# Fitting a nanobody to a Bizionia DUF4468 protein

The starting design is a 112-residue nanobody set against the helices and loops of a DUF4468 domain-containing protein from Bizionia. All structures and outcomes here are computed predictions, untested by experiment.

Target sequence: MKKTKQLLFAITALITLNLFSQDISIHNNIALVNGKEYVSINKKKSDEYSISSLKTNEKNIVVKTNKRFNTYKNEYVLLPTVTFVDLNKTWDFETESITNEKDVIRFIYNLKIVSLSGEVNKEMALEYYDYFEKQSKTQSQN

Starting nanobody: EVQLVESGGGLVQAGGSLRLSCVASGITLSNNIMAWYRQPPGNERDWVATILGKRVNYADSVKGRFTVSRDNAKNTLYLQMNSLEPEDTATYYCWDFLKNIWGQGTLVTVSS

Computed backbone of the complex, before any changes:
Amino acid sequence: MKKTKQLLFAITALITLNLFSQDISIHNNIALVNGKEYVSINKKKSDEYSISSLKTNEKNIVVKTNKRFNTYKNEYVLLPTVTFVDLNKTWDFETESITNEKDVIRFIYNLKIVSLSGEVNKEMALEYYDYFEKQSKTQSQN
Amino acid sequence: EVQLVESGGGLVQAGGSLRLSCVASGITLSNNIMAWYRQPPGNERDWVATILGKRVNYADSVKGRFTVSRDNAKNTLYLQMNSLEPEDTATYYCWDFLKNIWGQGTLVTVSS
Repeated sequence: MKKTKQLLFAITALITLNLFSQDISIHNNIALVNGKEYVSINKKKSDEYSISSLKTNEKNIVVKTNKRFNTYKNEYVLLPTVTFVDLNKTWDFETESITNEKDVIRFIYNLKIVSLSGEVNKEMALEYYDYFEKQSKTQSQN
Repeated sequence: EVQLVESGGGLVQAGGSLRLSCVASGITLSNNIMAWYRQPPGNERDWVATILGKRVNYADSVKGRFTVSRDNAKNTLYLQMNSLEPEDTATYYCWDFLKNIWGQGTLVTVSS
């Protein structure tokens, strides 16, 4: 057990010198998390893009964004609308945590909504949808 | 103003425990998506855990050792850290998803 932890520390230290926390990059429509291919992303319009499995090319998530002026910050913010295609569920919410494609990738990765293999965790996606349905009145921070 | 203030950091021996607090003002923490992140010295910020309703998702490196909870009456998010290791040394931040607001951080140092 101690030897395993010491080995893991050495390997982790070497890897983290090259890959610091959650490094999100997008190259040739492929999103990478910490240097590993995760999902593909296809921007169809300036305000709409989709996220697909690299294994199946199935479109799993469609994101649309709108702008609205936030009087608290005295600036425009994005209001993403996220659709989980296979579940036929859509929710929208005001957040300043999702301003671009990288933010969406970080979100679905951190919340475990989309697995490392690029598949939607349907239970997590439904839990997220149910959360926002229950919080619909408090979702607005106007 | 919306603010998040972390506290509870300090120096602890390996194998020890600490409980971090994140007190919110200007927002109600209940029903918000909140997260803990940490930034080891000289490195970028790492995800630790996210709370969504009553469900918490943890990074593999802390699973089984760290626990997130929320006290809505005190408008406070907690991070209970057990079996601490030197690799857990970092500045710990809480984060609010909806407002994209970070706290100032609290330093945790785990000595071997």

Numbering is sequential along each chain and follows no antibody scheme. All three binding loops, or CDRs, take part. In CDR1, Ile33 rests against target Leu111, Tyr128, Tyr131 and Phe132, while the backbone of Asn31 hydrogen-bonds to target Tyr131. In CDR2, Leu52 and Asn57 lie along the target helix bearing Met124, Tyr128 and Tyr131, and Arg55 forms a salt bridge with its Glu127. CDR3 brings Phe97 and Leu98 to the target loop around Thr95. From the framework, Tyr37 hydrogen-bonds to target Asn110, and Trp47 leans on target Lys112.

Each variant below makes substitutions in the nanobody, starting from the best design so far, and is compared with that design.

## 1. Leu52Phe and Leu98Asn

Leu52 in CDR2 lies against target Tyr128 and Tyr131, and Leu98 in CDR3 against target Thr95. The binder bearing Leu52Phe and Leu98Asn is predicted to stick to the target better than the starting design, and both substitutions are carried forward.

Phe52 keeps both tyrosines and also reaches target Glu127, whereas Asn98 only grazes target Thr95 and Ser97. Broader coverage of the helix may help, as may a polar residue beside a polar loop, but their effects cannot be separated.

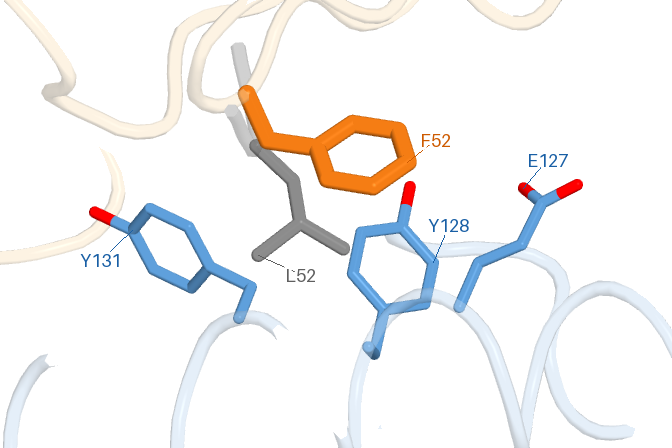
Leu52Phe, with the old side chain in gray, the new one in orange, and target Glu127, Tyr128 and Tyr131 in blue. The close-ups each come from a single predicted structure, whose polar contacts are dashed; the text counts only contacts that most of the models share.

## 2. Asn32His

Asn32 in CDR1 makes only glancing contact with target Tyr131. If Asn32His is made, binding is predicted to be poorer, so asparagine stays.

Histidine engages that tyrosine just as lightly, and binder Asn98 gains a backbone hydrogen bond to target Thr95. These contacts do not explain the loss.

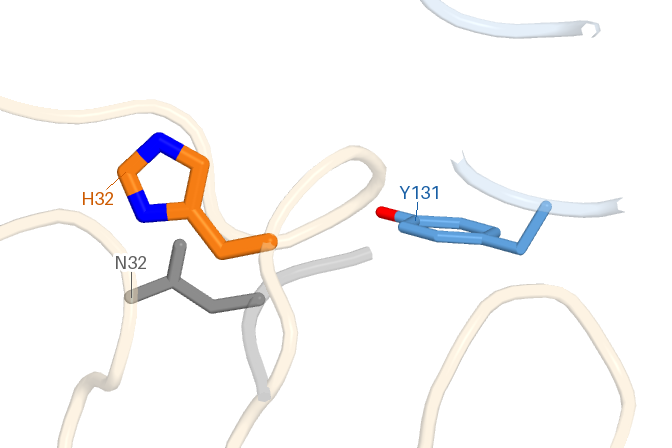
Asn32His beside target Tyr131.

## 3. Phe52Ile

Phe52 spans target Glu127, Tyr128 and Tyr131. The predicted consequence of Phe52Ile is weakened binding, and the substitution is dropped.

Isoleucine holds the tyrosines but loses Glu127. That shorter reach may matter, even though binder Ile33 gains contact with target Tyr128.

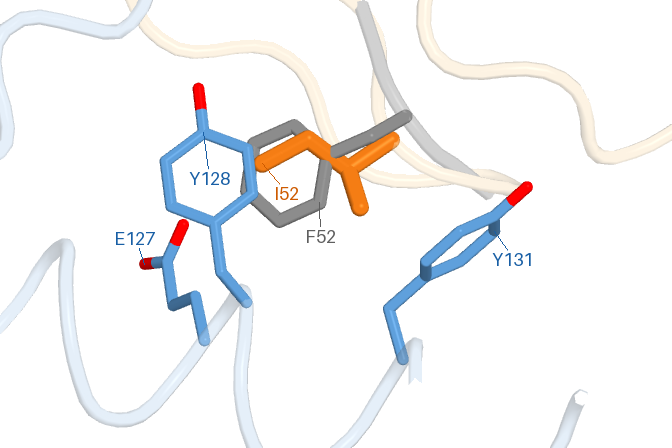
Phe52Ile with target Glu127, Tyr128 and Tyr131.

## 4. Phe52Thr

Here a small, polar threonine replaces the same ring over target Glu127, Tyr128 and Tyr131. Introducing Phe52Thr leaves the computed affinity about the same, and the best design so far keeps phenylalanine.

Thr52 touches Glu127 and Tyr131, while binder Ile33 gains target Tyr128 and gives up target Leu111. An aromatic ring therefore seems dispensable here, perhaps because threonine suits the partly polar surface near the glutamate.

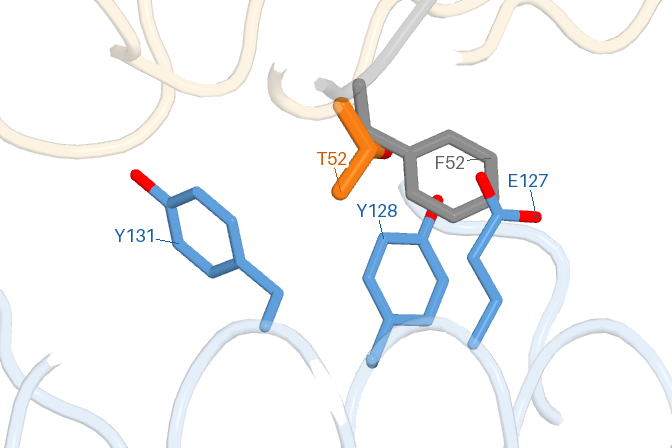
Phe52Thr with target Glu127, Tyr128 and Tyr131.

## 5. Phe52Met

A flexible methionine now takes the place of Phe52 on that stretch of helix. The predicted verdict on Phe52Met is reduced binding, so phenylalanine remains.

Met52 still touches target Glu127, Tyr128 and Tyr131, so reaching them is not sufficient. Binder Ile33 loses target Leu111, but that also happens with threonine. The cost of ordering a flexible chain is one possible explanation.

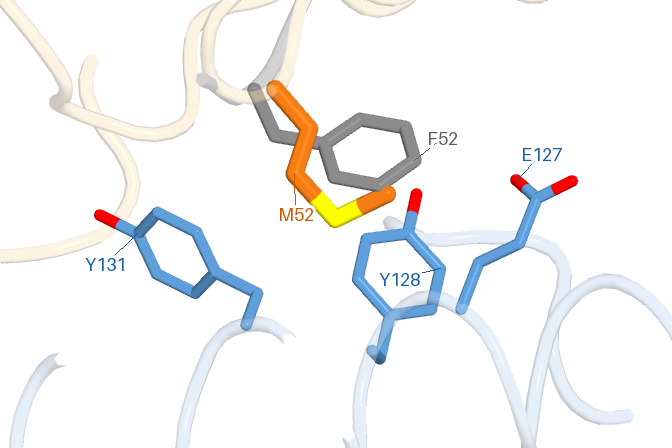
Phe52Met with target Glu127, Tyr128 and Tyr131.

## 6. Trp95Asn

Trp95 in CDR3 presses against target Asn110 and Leu111. The binder bearing Trp95Asn is expected to hold the target less well than the best design so far, and is set aside.

Asn95 finds no steady contact, and the nanobody shifts. Hydrogen bonds from binder Asn31 to target Tyr131 and from binder Tyr37 to the backbone of target Asn110 disappear. The broad tryptophan ring probably helps set the orientation of the whole binder.

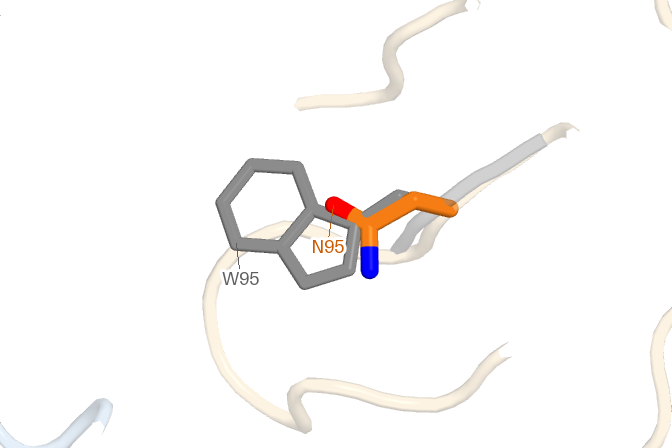
Trp95Asn, with the old binder laid onto the new pose.

## 7. Gly53Ile

Gly53 in CDR2 just brushes target Tyr131. If Gly53Ile is made, binding is expected to be far poorer, so glycine is retained.

Isoleucine settles against Tyr131, but binder Asn57 loses target Met124. Glycine allows backbone shapes that a branched residue resists, so the added contact may come at the price of a strained loop.

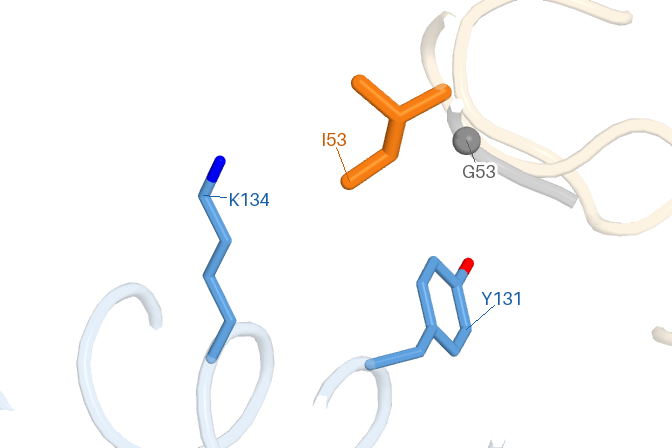
Gly53Ile with target Tyr131 and Lys134.

## 8. Asn57Phe

Asn57 in CDR2 touches target Met124 and hydrogen-bonds to target Glu127. The modelled consequence of Asn57Phe is strengthened binding, making this the best design so far.

The ring gives up the hydrogen bond and lies across target Met124, Glu127 and Tyr128, while binder Ile33 also gains Tyr128. Burying this largely nonpolar patch is probably worth more than a hydrogen bond for which water competes.

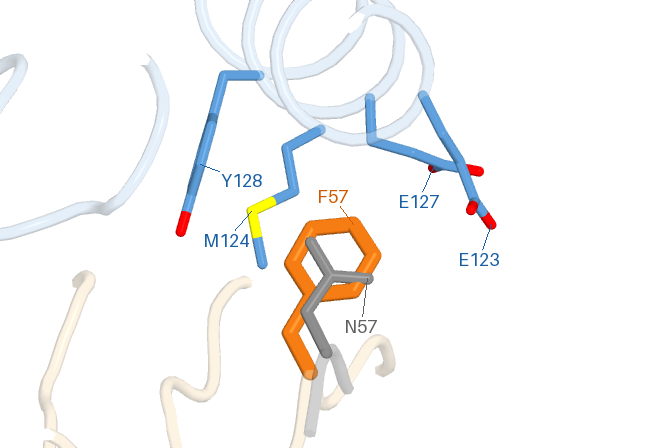
Asn57Phe with target Glu123, Met124, Glu127 and Tyr128.

## 9. Gly53Arg, Phe97Leu and Asn100Gln

Phe97 in CDR3 sits among target Thr95, Ile98, Phe107, Leu111 and Phe132. Binder Gly53 skims target Tyr131, and binder Asn100 skims target Ser97 and Arg106. Introducing Gly53Arg, Phe97Leu and Asn100Gln greatly decreases the predicted affinity, and none is carried forward from this variant.

The binder cannot be placed reliably, leaving no new contacts to interpret. Variant 7 makes the loss of glycine a suspect, but no single substitution can be blamed.

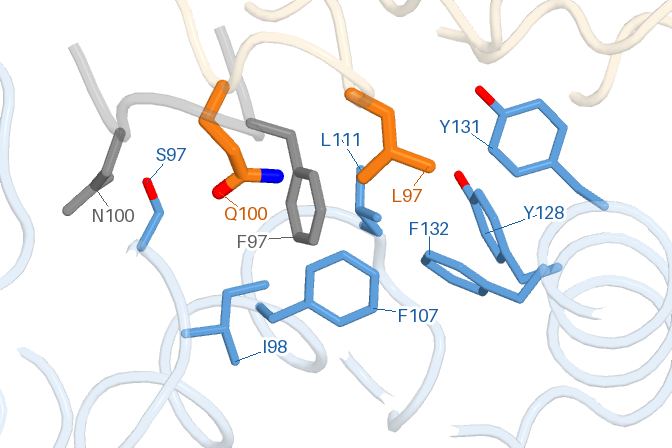
Phe97Leu and Asn100Gln, with target residues including Ser97, Ile98, Phe107 and Leu111.

## 10. Asn32Lys, Phe52Leu and Asn98Leu

Asn32 lies at the edge of target Tyr131, Phe52 covers the helix there, and Asn98 now makes backbone hydrogen bonds to target Thr95 and Ser97. The computed verdict on Asn32Lys, Phe52Leu and Asn98Leu is reduced binding, so all are discarded.

Lys32 remains peripheral, and both leucines keep their predecessors' partners. However, binder Phe57 loses target Tyr128, and binder Lys99 loses its salt bridge to target Glu96. These indirect losses may outweigh new framework contacts with target Phe20.

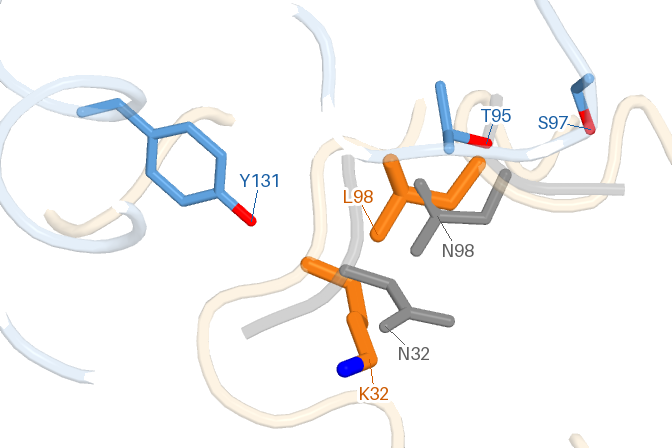
Asn98Leu and Asn32Lys with target Thr95, Ser97 and Tyr131.

## 11. Phe97His

Phe97 occupies the hydrophobic patch around target Ile98, Phe107 and Leu111, with its backbone bonded to target Ser97. The binder bearing Phe97His is predicted to stick less well than the best design so far, and is not kept.

Histidine gains a hydrogen bond to target Tyr128 but lets go of the target loop at Thr95, Ser97 and Ile98. Binder Asn31 and Phe52 also lose contacts with target Tyr131. A polar ring seems a poor match for these oily surroundings.

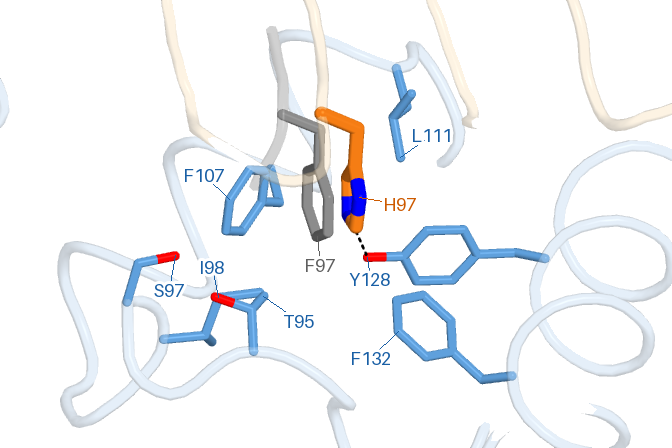
Phe97His with target residues including Ser97, Ile98, Phe107, Leu111 and Tyr128.

## 12. Asn32Ala and Phe57Ser

Asn32 hardly engages target Tyr131, while Phe57 covers target Met124, Glu127 and Tyr128. If Asn32Ala and Phe57Ser are made, modelled binding is far poorer, and neither is adopted.

Ala32 stays marginal. Ser57 hydrogen-bonds to Glu127 but loses the ring's packing, and binder Arg55 loses its salt bridge and sits near the like-charged target Lys134. Uncovering the helix is a plausible cause, though the alanine may contribute.

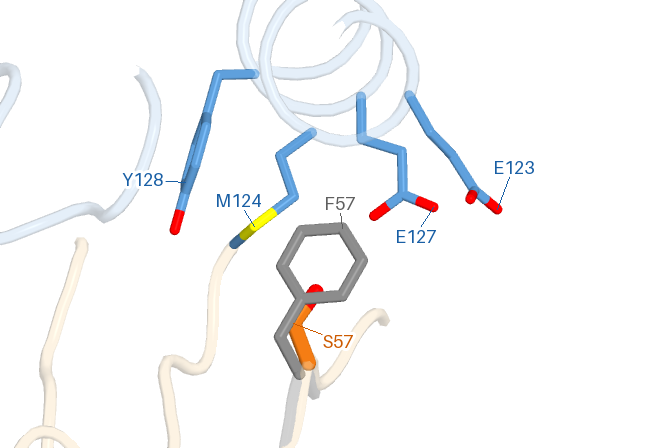
Phe57Ser with target Glu123, Met124, Glu127 and Tyr128.

## 13. Ile33Trp

Ile33 in CDR1 nestles among target Leu111, Tyr128, Tyr131 and Phe132. The expected consequence of Ile33Trp is greatly weakened binding, so isoleucine stays.

Tryptophan meets target Phe107 and Leu111 in a shifted pose. Binder Tyr37 loses its bond to the backbone of target Asn110, and binder Trp47 leaves target Lys112. The side chain is probably too large to fit without displacing the nanobody.

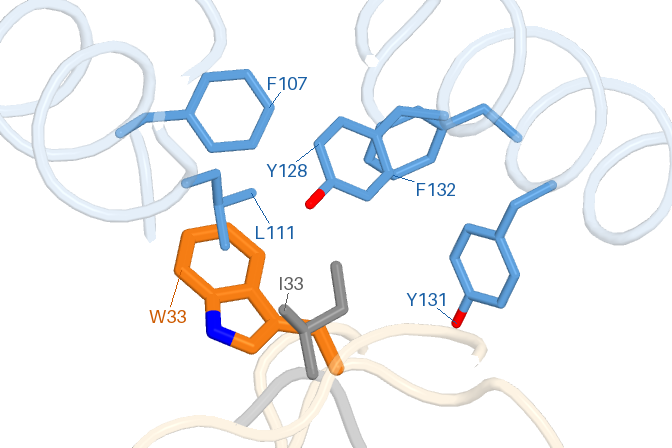
Ile33Trp with target Phe107, Leu111, Tyr128, Tyr131 and Phe132.

## 14. Phe57Asn and Asn98Phe

Phe57 rests on target Met124, Glu127 and Tyr128, and the backbone of Asn98 bonds to target Thr95 and Ser97. Introducing Phe57Asn and Asn98Phe decreases the computed affinity, so the pair is dropped.

Phe98 reaches target Thr95 and Phe132, but binder Lys99 loses its salt bridge to target Glu96. Asn57 recovers its hydrogen bond to Glu127 and loses Tyr128. Reversing variant 8 could account for the decline, leaving the effect of Phe98 uncertain.

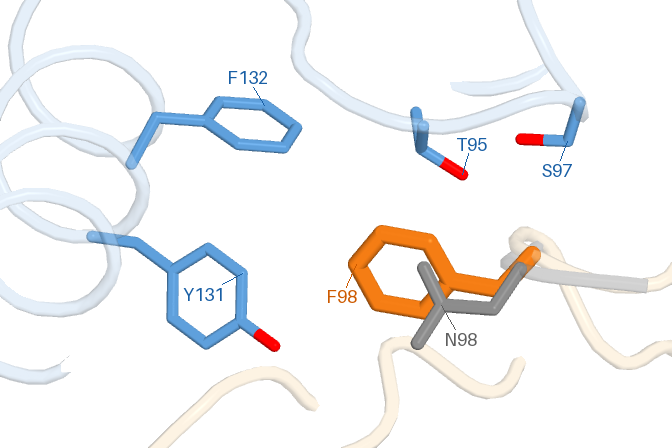
Asn98Phe with target Thr95, Ser97, Tyr131 and Phe132.

## 15. Asn32His, Ile33Val and Phe97Leu

Asn32 grazes target Tyr131, while Ile33 and Phe97 share the hydrophobic surface around target Leu111 and Phe132. The predicted verdict on Asn32His, Ile33Val and Phe97Leu is improved binding, and all three enter the best design so far.

His32 remains peripheral. Val33 keeps target Tyr131 and Phe132, and Leu97 keeps target Ile98, Phe107 and Leu111, along with its backbone bond to Ser97. Binder Thr50 now meets target Tyr128, and binder Asn100 meets target Arg106. Smaller hydrophobic side chains may let these neighbours settle closer. The credit belongs to the combination, since Asn32His alone and Phe97Leu in other company both appeared in less favorable variants.

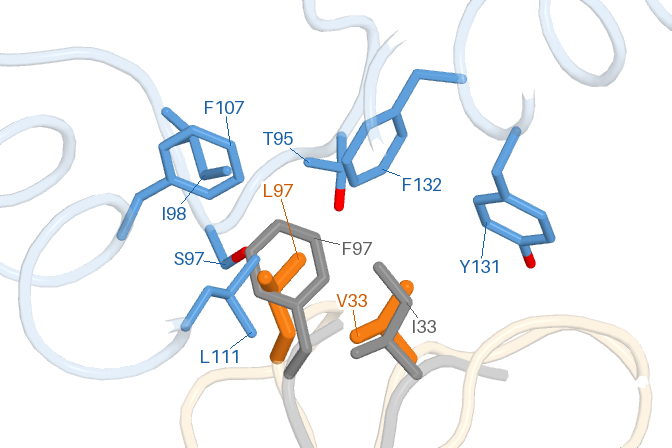
Phe97Leu and Ile33Val with target residues including Ile98, Phe107, Leu111, Tyr131 and Phe132.

## 16. Asn98Leu and Asn100Ala

In CDR3, Asn98 makes backbone hydrogen bonds to target Thr95 and Ser97, and Asn100 lies against target Arg106. The binder bearing Asn98Leu and Asn100Ala is predicted to stick far less well than the best design so far, so both asparagines stay.

No trustworthy arrangement of the complex emerges, so contacts cannot explain the result. Leu98 allowed a defined pose earlier, which hints that Asn100 supports the loop, although it is never changed alone.

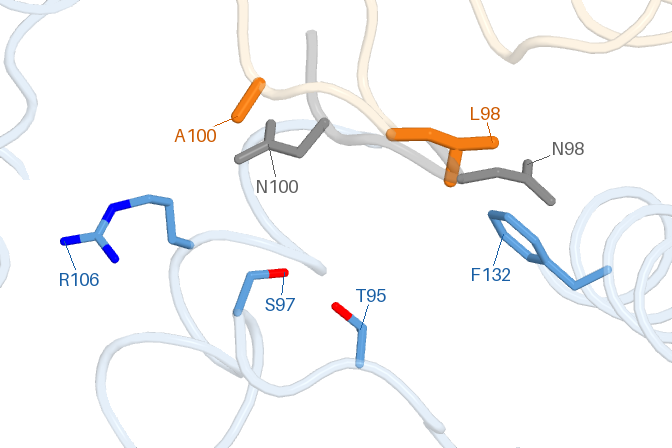
Asn98Leu and Asn100Ala with target Thr95, Ser97, Arg106 and Phe132.

## What the target wants from a binder

Variant 15 is the overall best, with a confidently modelled interface and far better predicted binding than the start. It carries Asn32His, Ile33Val, Leu52Phe, Asn57Phe, Phe97Leu and Leu98Asn.

Final nanobody: EVQLVESGGGLVQAGGSLRLSCVASGITLSNHVMAWYRQPPGNERDWVATIFGKRVFYADSVKGRFTVSRDNAKNTLYLQMNSLEPEDTATYYCWDLNKNIWGQGTLVTVSS

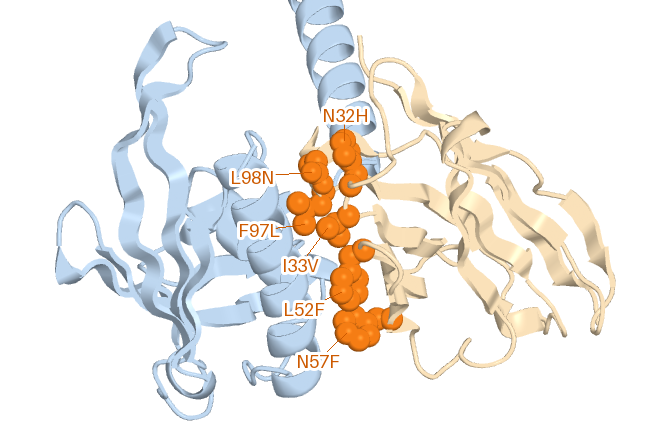
The final complex, with the target in pale blue, the binder in pale orange, and side chains that differ from the start as orange spheres.

The predictions favor broad coverage of the target helix from Met124 to Phe132. Phenylalanine at binder position 57 is the clearest single gain. At position 52, phenylalanine and threonine both do better than isoleucine or methionine. Around target Phe107, Leu111 and Phe132, the favored combination has modest hydrophobic side chains at binder positions 33 and 97, with the large Trp95 apparently steadying the pose.

The best model also keeps a polar rim. Binder Arg55, Lys99 and Glu44 pair with target Glu127, Glu96 and Lys36, respectively. Binder Tyr37 hydrogen-bonds to target Asn110, and the CDR3 backbone to target Thr95 and Ser97.

In the binder, the predictions argue against great bulk at 33, replacing Gly53, small polar residues at 57 or 95, and histidine at 97. They also favor keeping Asn98 and Asn100, though that evidence comes only from combined substitutions.